Swapping residues in a nanobody against Stage V sporulation protein S

The target, Stage V sporulation protein S: MEVLKVSARSRSTAVAGAIAGVIREGNVAEVQAIGAGAVNQAVKAVAIARTYLEEDGIDIVCIPSFVEIDIDGQERTAVKLTVRRAS

The starting nanobody, numbered sequentially along its chain: QVQLQESGGGLVMTGGSLRLSCAVSGRIDDNYVMAWFRQAPGKEREFVSGMLLAFDYTYSADSVKDRFTISRDKTKNTVYLQMNSLKPEDTAVYYCAAVELGPHTYKITLKDYKYWGQGTQVTVSS

The two are predicted to dock like this:
Amino acid sequence: MEVLKVSARSRSTAVAGAIAGVIREGNVAEVQAIGAGAVNQAVKAVAIARTYLEEDGIDIVCIPSFVEIDIDGQERTAVKLTVRRAS
Amino acid sequence: QVQLQESGGGLVMTGGSLRLSCAVSGRIDDNYVMAWFRQAPGKEREFVSGMLLAFDYTYSADSVKDRFTISRDKTKNTVYLQMNSLKPEDTAVYYCAAVELGPHTYKITLKDYKYWGQGTQVTVSS
Repeated sequence: MEVLKVSARSRSTAVAGAIAGVIREGNVAEVQAIGAGAVNQAVKAVAIARTYLEEDGIDIVCIPSFVEIDIDGQERTAVKLTVRRAS
Repeated sequence: QVQLQESGGGLVMTGGSLRLSCAVSGRIDDNYVMAWFRQAPGKEREFVSGMLLAFDYTYSADSVKDRFTISRDKTKNTVYLQMNSLKPEDTAVYYCAAVELGPHTYKITLKDYKYWGQGTQVTVSS
């Protein structure tokens, strides 16, 4: 499993390339984001990665979940997108 | 090897502003948390403001949230603390700190920070 941390300033195409690379290697991509802007970029990146992987004949699924983060007493909910081959 | 050096402290009047700098020697990647702490005489060291580098996400203690801003200049390998509307209660030694965040590390406290600067004094007078 490869962890990819995404910000609101991440380029969705760059993140998509990283996701596609992880999936092509037969691994699972875990995309983590904090805040609405970062989540938007993460979801876009998954959508773009799907189009890259269609060219390889690879189908994927994305399973969203929450992660609670506590840094120095500041609690925040992050979104985790688990991306893997469909079968 | 990471080394941190604070600068920019000094004497300022109530209501004034200062910008602290934390110069980073060595390589940090985006998996680091950078934070500012402070310690007033006779008190425990307390969290001020921090930044999760990989997420480009900043956070601050409630007591300074509307007055202090943490930021980063990647090209200078430097983290800043902009301190506005300073109060006598802000008088302390300010420390820059760093810790590497593991892929599944979701909780960090004061004891987890591995790298510390030597501190810079901020004194806010009436």

Every structure and outcome here was computed, and none was measured.

1. Tyr57Asp and Tyr59Phe, both in CDR2, probably improved binding. Tyr57 had hydrogen-bonded to the target's Arg76, and Asp57 made a salt bridge there while still touching target Ile34. Phe59 gave up a hydrogen bond to target Asp72 but lay against Ile71, Gln74 and now Arg76. Pairing a charge with the arginine may have helped, though the swaps were not separated. This became the running best.

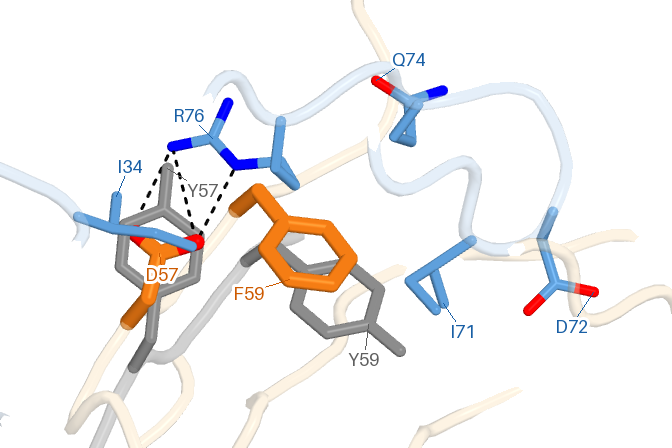
Tyr57Asp and Tyr59Phe near target Ile34, Ile71 and Arg76, with old side chains gray, new ones orange and target residues blue. Each close-up shows one of several predicted models, with close polar atoms joined by dashes; only those that persist from model to model count as bonds in the text.

2. With Phe55Tyr and Asp56Glu in CDR2 and His104Arg in CDR3, the complex was predicted to be more stable. Tyr55 kept the ring's contacts with target Lys5, Gln32, Ala33, Ile34 and Ile69 and added a hydrogen bond to Gln32. The longer Glu56 retained the salt bridge to target Arg9 and also touched Ser7. Arg104 found no steady partner. All three were carried forward, their shares of the gain unknown.

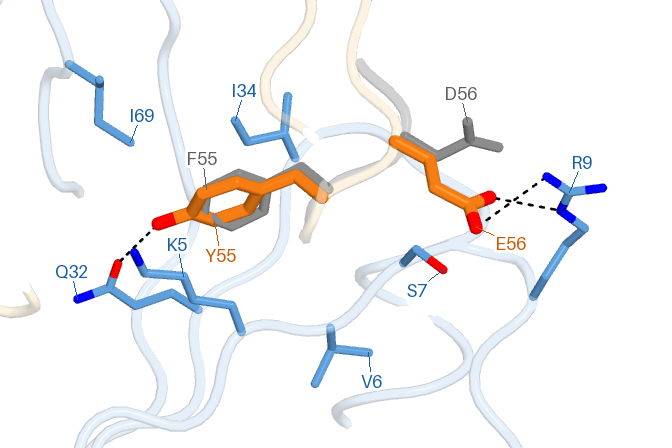
Phe55Tyr and Asp56Glu with target Lys5, Ser7, Arg9 and Gln32.

3. The CDR3 variant Lys107Thr with Tyr113Asp bound the target far worse, probably. Thr107 still touched target Asp70, but Asp113 lost the tyrosine's packing and hydrogen bond with target Asp72. Removing a positive charge and adding a negative one near two aspartates plausibly compounded the loss.

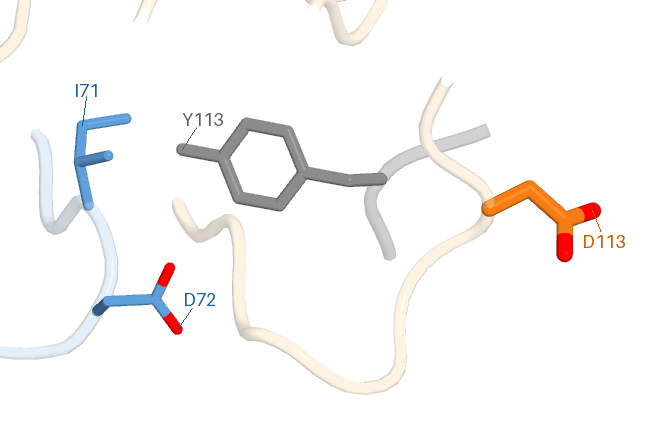
Tyr113Asp with target Ile71 and Asp72.

4. Following Leu52Phe in CDR2 and Gly102Asn in CDR3, the target was expected to be bound far worse than by the running best. Phe52 stayed against target Ile69 and Ile71, trading Arg76 for Ile34. Asn102 had no steady contact, and the binder's neighbouring Leu101 lost a backbone hydrogen bond to target Lys5. These modest shifts did not explain so large a drop.

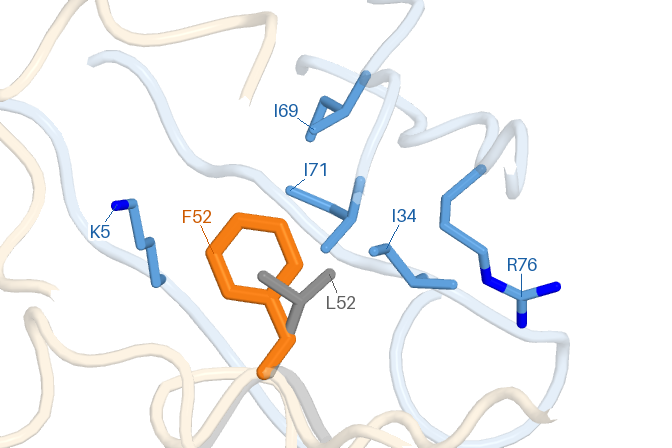
Leu52Phe with target Ile34, Ile69, Ile71 and Arg76.

5. Carrying Tyr55Val and the CDR3 swap Thr109Tyr, the binder was predicted to bind far worse than the running best, and could not be placed reliably on the target. Thr109 had only grazed target Asp72, whereas Tyr55 had spanned the patch around Gln32 and Ile34. I suspect valine was too small to replace that ring.

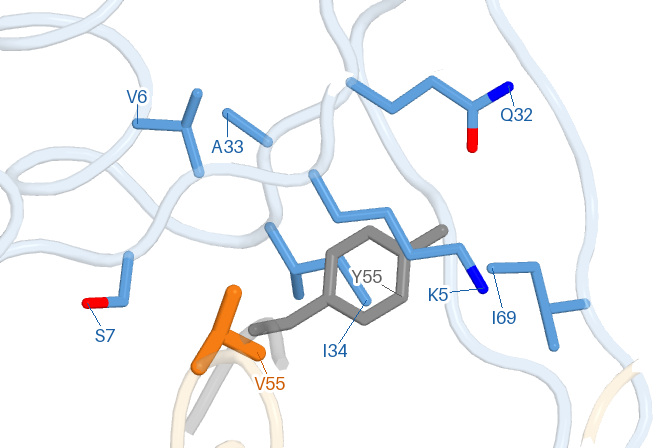
Tyr55Val laid onto the earlier design's pose, with target Lys5, Gln32, Ile34 and Ile69.

6. Tyr55Lys and Asp57Ser probably impaired binding severely, and again no trustworthy pose emerged. The pair removed both the ring beside target Lys5 and the acid facing target Arg76. A lysine so near Lys5 may also have been repelled.

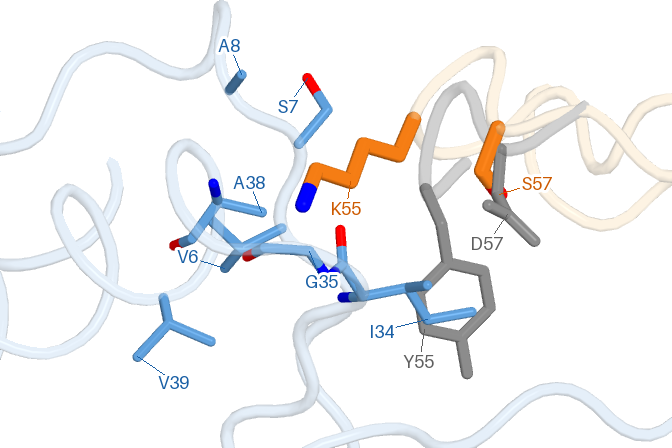
Tyr55Lys and Asp57Ser laid onto the earlier design's pose, with target Val6, Ser7 and Ile34.

7. With Leu52Arg, Tyr106Phe and Thr109Ala, the modelled complex was far less stable, its geometry too uncertain to read. Leu52 had sat against target Ile69, Ile71 and Arg76, presumably poor surroundings for a positive charge. In CDR3, Phe106 lacked the hydroxyl that had bonded to target Gln32. No single swap could be blamed.

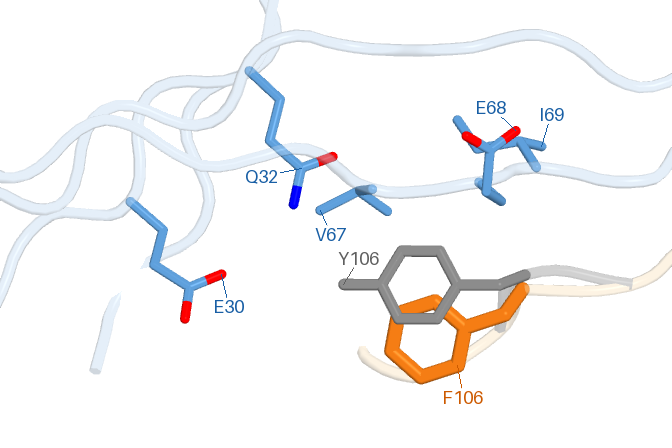
Tyr106Phe laid onto the earlier design's pose, with target Glu30, Gln32 and Val67.

8. The variant with Val33Ala in CDR1, Leu53Phe in CDR2 and Tyr113Trp bound the target better, probably. Trp113 preserved the hydrogen bond and packing with target Asp72 and reached Ile71, which the binder's shortened residue 33 no longer touched. Phe53 made no steady contact, while the binder's Arg104 now rested on target Val3. The larger ring seemed the likeliest contributor, and all three swaps entered the running best.

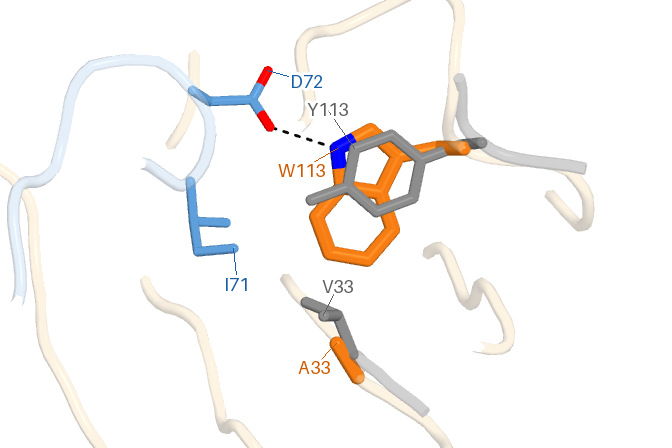
Tyr113Trp and Val33Ala with target Ile71 and Asp72.

9. Following Pro103Arg, Arg104Ala and Ile108Met in CDR3, the target was predicted to be bound worse than by the running best. Ala104 lost contact with target Val3 and the Met1 backbone, although Arg103 reached both and formed a salt bridge with Glu2. Met108 kept the backbone hydrogen bonds to target Asp70 and Asp72. The contacts offered no clear cause; losing proline may have loosened the loop.

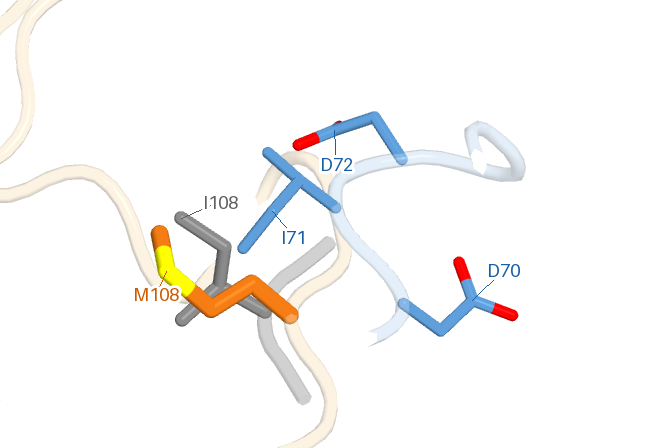
Ile108Met with target Asp70, Ile71 and Asp72.

10. Carrying Glu56Arg, Phe59Met and Tyr106His, the binder was expected to bind worse than the running best. Arg56 put a like charge beside target Arg9 where a salt bridge had been, and His106 dropped the hydrogen bond to target Gln32. Met59 kept the phenylalanine's partners, so the two polar losses were the more obvious suspects.

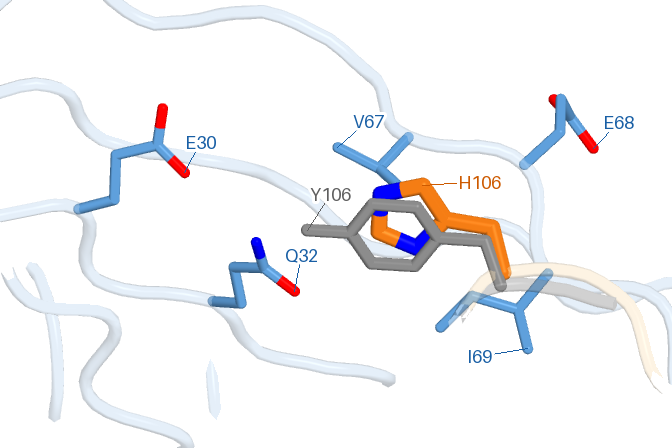
Tyr106His with target Glu30, Gln32 and Val67.

11. Glu56Gly and Phe59Tyr probably weakened binding. Tyr59 touched target Ile71, Gln74 and Arg76, just as phenylalanine had. Gly56 merely brushed target Ser7 and could not pair with Arg9, which again suggested that an acid belonged here.

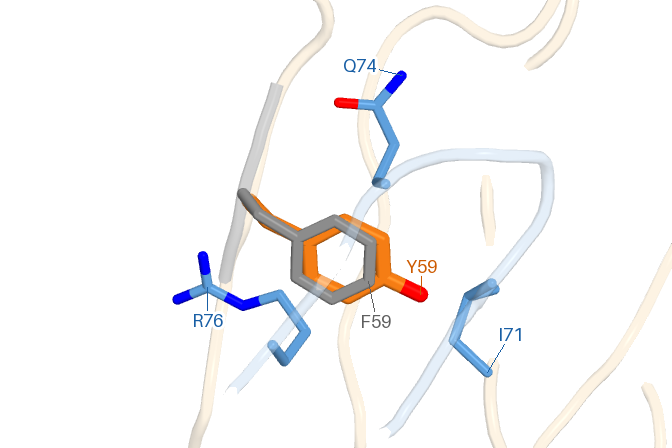
Phe59Tyr with target Ile71, Gln74 and Arg76.

12. Once the binder acquired Tyr55Trp, Arg104Pro and Tyr106His, the computed complex was much less stable. Trp55 covered the same patch but bonded to the backbone of target Gln32. His106 lost its hold on target Gln32 and Val67, Pro104 left Met1 and Val3, and the binder's Pro103 also came off Val3. Much of CDR3's grip had apparently gone at once.

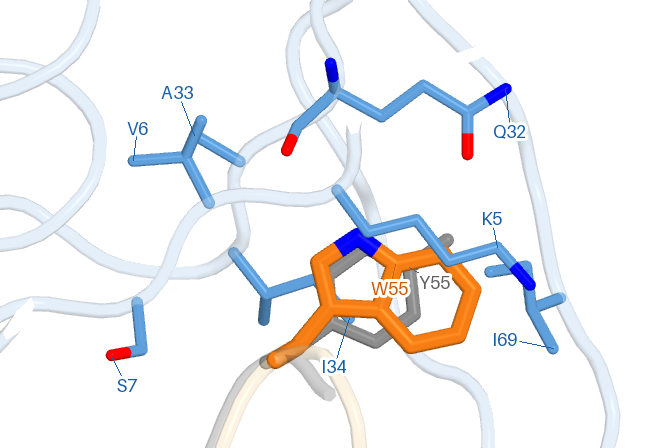
Tyr55Trp with target Lys5, Gln32, Ile34 and Ile69.

13. The Glu56Asp and Ile108Val variant bound the target about equally, probably. Asp56 lost the contact with target Ser7 but kept the Arg9 salt bridge. Val108 still touched target Ile71 and made both backbone hydrogen bonds, to Asp70 and Asp72. Shortening seemed tolerable where the main interactions survived, and the running best stayed unchanged.

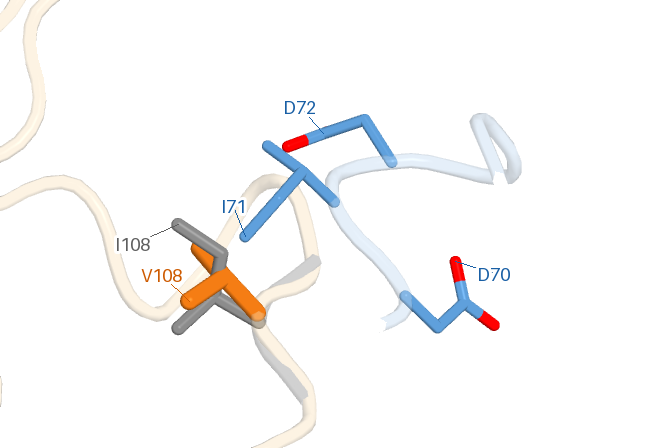
Ile108Val with target Asp70, Ile71 and Asp72.

14. Following Tyr55Trp and the CDR3 swap Leu110Phe, the target was modelled as bound worse than by the running best. Phe110 kept the backbone hydrogen bond to target Asp72, and Trp55 again bonded to the Gln32 backbone. The binder's Arg104 even gained a salt bridge with target Glu30. The contacts left the decline unexplained, though either bulkier residue may have fitted awkwardly.

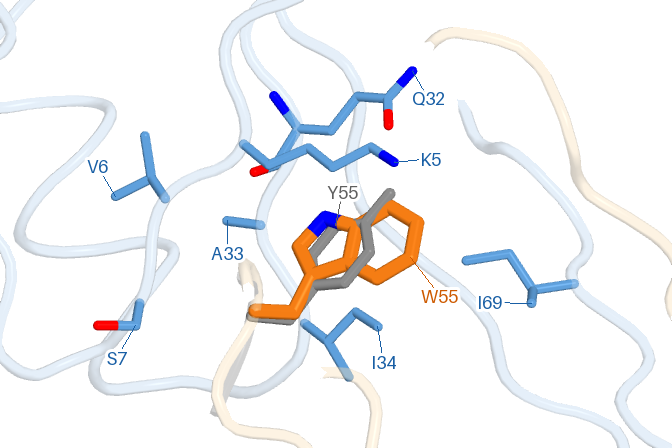
Tyr55Trp with target Lys5, Gln32, Ala33 and Ile34.

15. Carrying Tyr55Phe and Asp57Phe, the binder was predicted to bind worse than the running best. Phe57 lay against target Ile34 and Arg76 but could not form the salt bridge. Phe55 lost the Gln32 hydrogen bond and the Ile69 contact, and the binder's Arg104 exchanged target Met1 and Val3 for Glu30. Packing alone seemed a poor substitute for the acid.

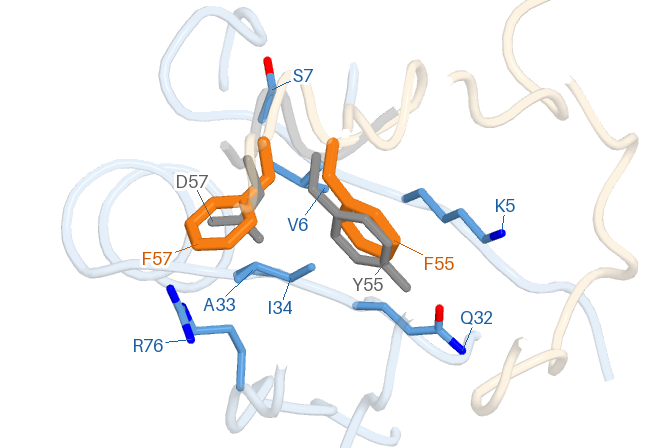
Tyr55Phe and Asp57Phe with target Gln32, Ile34 and Arg76.

16. Asp57Trp, Tyr106Phe and Trp113Tyr probably impaired binding greatly. Trp57 spread over target Ile34, Gly35 and Arg76 without a salt bridge. Phe106 touched target Gln32, Val67 and Ile69 but made no side-chain hydrogen bond, and Tyr113 no longer reached Ile71. The new hydrophobic contacts apparently did not repay these losses.

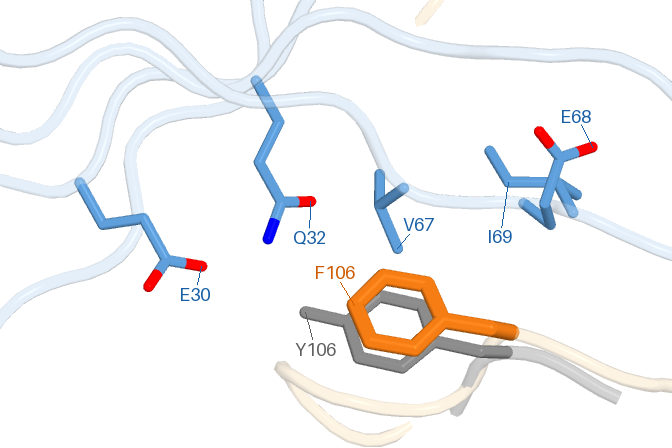
Tyr106Phe with target Gln32, Val67 and Ile69.

17. With Asp57Gln, Thr58Lys and Thr109Tyr, the complex was expected to be less stable. Gln57 hydrogen-bonded to the backbone of target Ile34, and Lys58 made a backbone hydrogen bond to Arg76, but the salt bridge was gone and a positive charge had arrived near that arginine. Tyr109 only skimmed target Asp72. A pose persisted, pointing toward Val55 as the main trouble in trial 5.

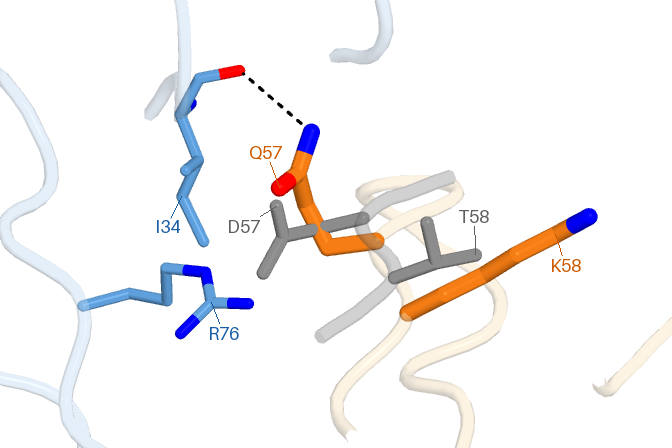
Asp57Gln and Thr58Lys with target Ile34 and Arg76.

18. The Tyr55Phe and Glu56Asp variant bound the target about equally, probably, and was not carried forward. Phe55 covered the same patch without the hydrogen bond to target Gln32, Asp56 still paired with Arg9, and the binder's Tyr106 gained a hydrogen bond to target Glu30. Since this undid two swaps from trial 2 at no evident cost, the ring and the charge seemed to matter more than the hydroxyl or the extra length.

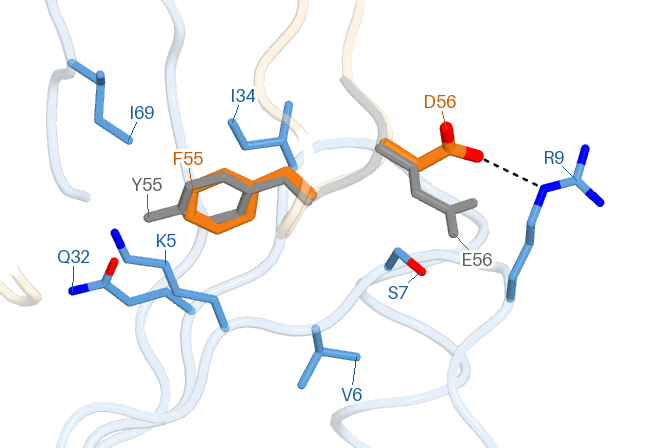
Tyr55Phe and Glu56Asp with target Ser7, Arg9, Gln32 and Ile34.

The best design overall came from trial 8 and combined the swaps of trials 1, 2 and 8. It was predicted to bind far better than the starting nanobody, with a confidently modelled interface.

Its sequence: QVQLQESGGGLVMTGGSLRLSCAVSGRIDDNYAMAWFRQAPGKEREFVSGMLFAYEDTFSADSVKDRFTISRDKTKNTVYLQMNSLKPEDTAVYYCAAVELGPRTYKITLKDWKYWGQGTQVTVSS

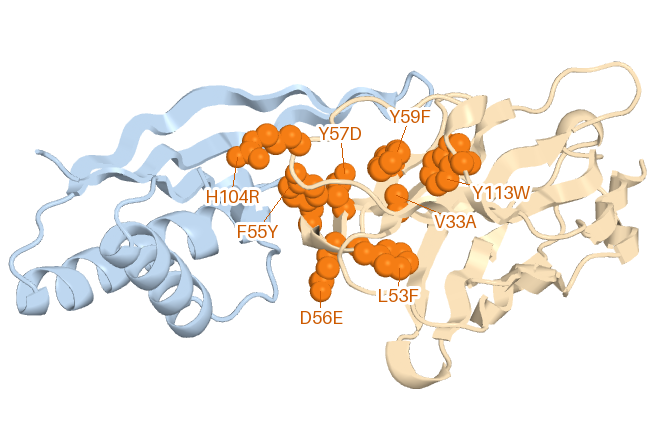
The whole final complex, with the target pale blue, the binder pale orange and side chains that differ from the start as orange spheres.

Most swaps came in groups, so preferences at single positions were inferred. In CDR2, the predictions favored tyrosine or phenylalanine at 55, over target Lys5, Gln32 and Ile34, followed by two acids: glutamate or aspartate at 56 for Arg9, and aspartate at 57 for Arg76. Leu52 and Phe59 supplied hydrophobic cover for target Ile71.

In CDR3, they favored backbone hydrogen bonds from 106, 108 and 110 to target Asp70 and Asp72, with Tyr106 also bonding to Gln32 and isoleucine or valine at 108 against Ile71. Tryptophan suited 113, beside target Ile71 and Asp72, and Pro103 and Arg104 were best kept near target Val3.

The predictions argued against small, charged or oversized residues at binder position 55, phenylalanine or arginine at 52, losing either CDR2 acid, replacing Tyr106, and placing an acid at 113 near the target's aspartates.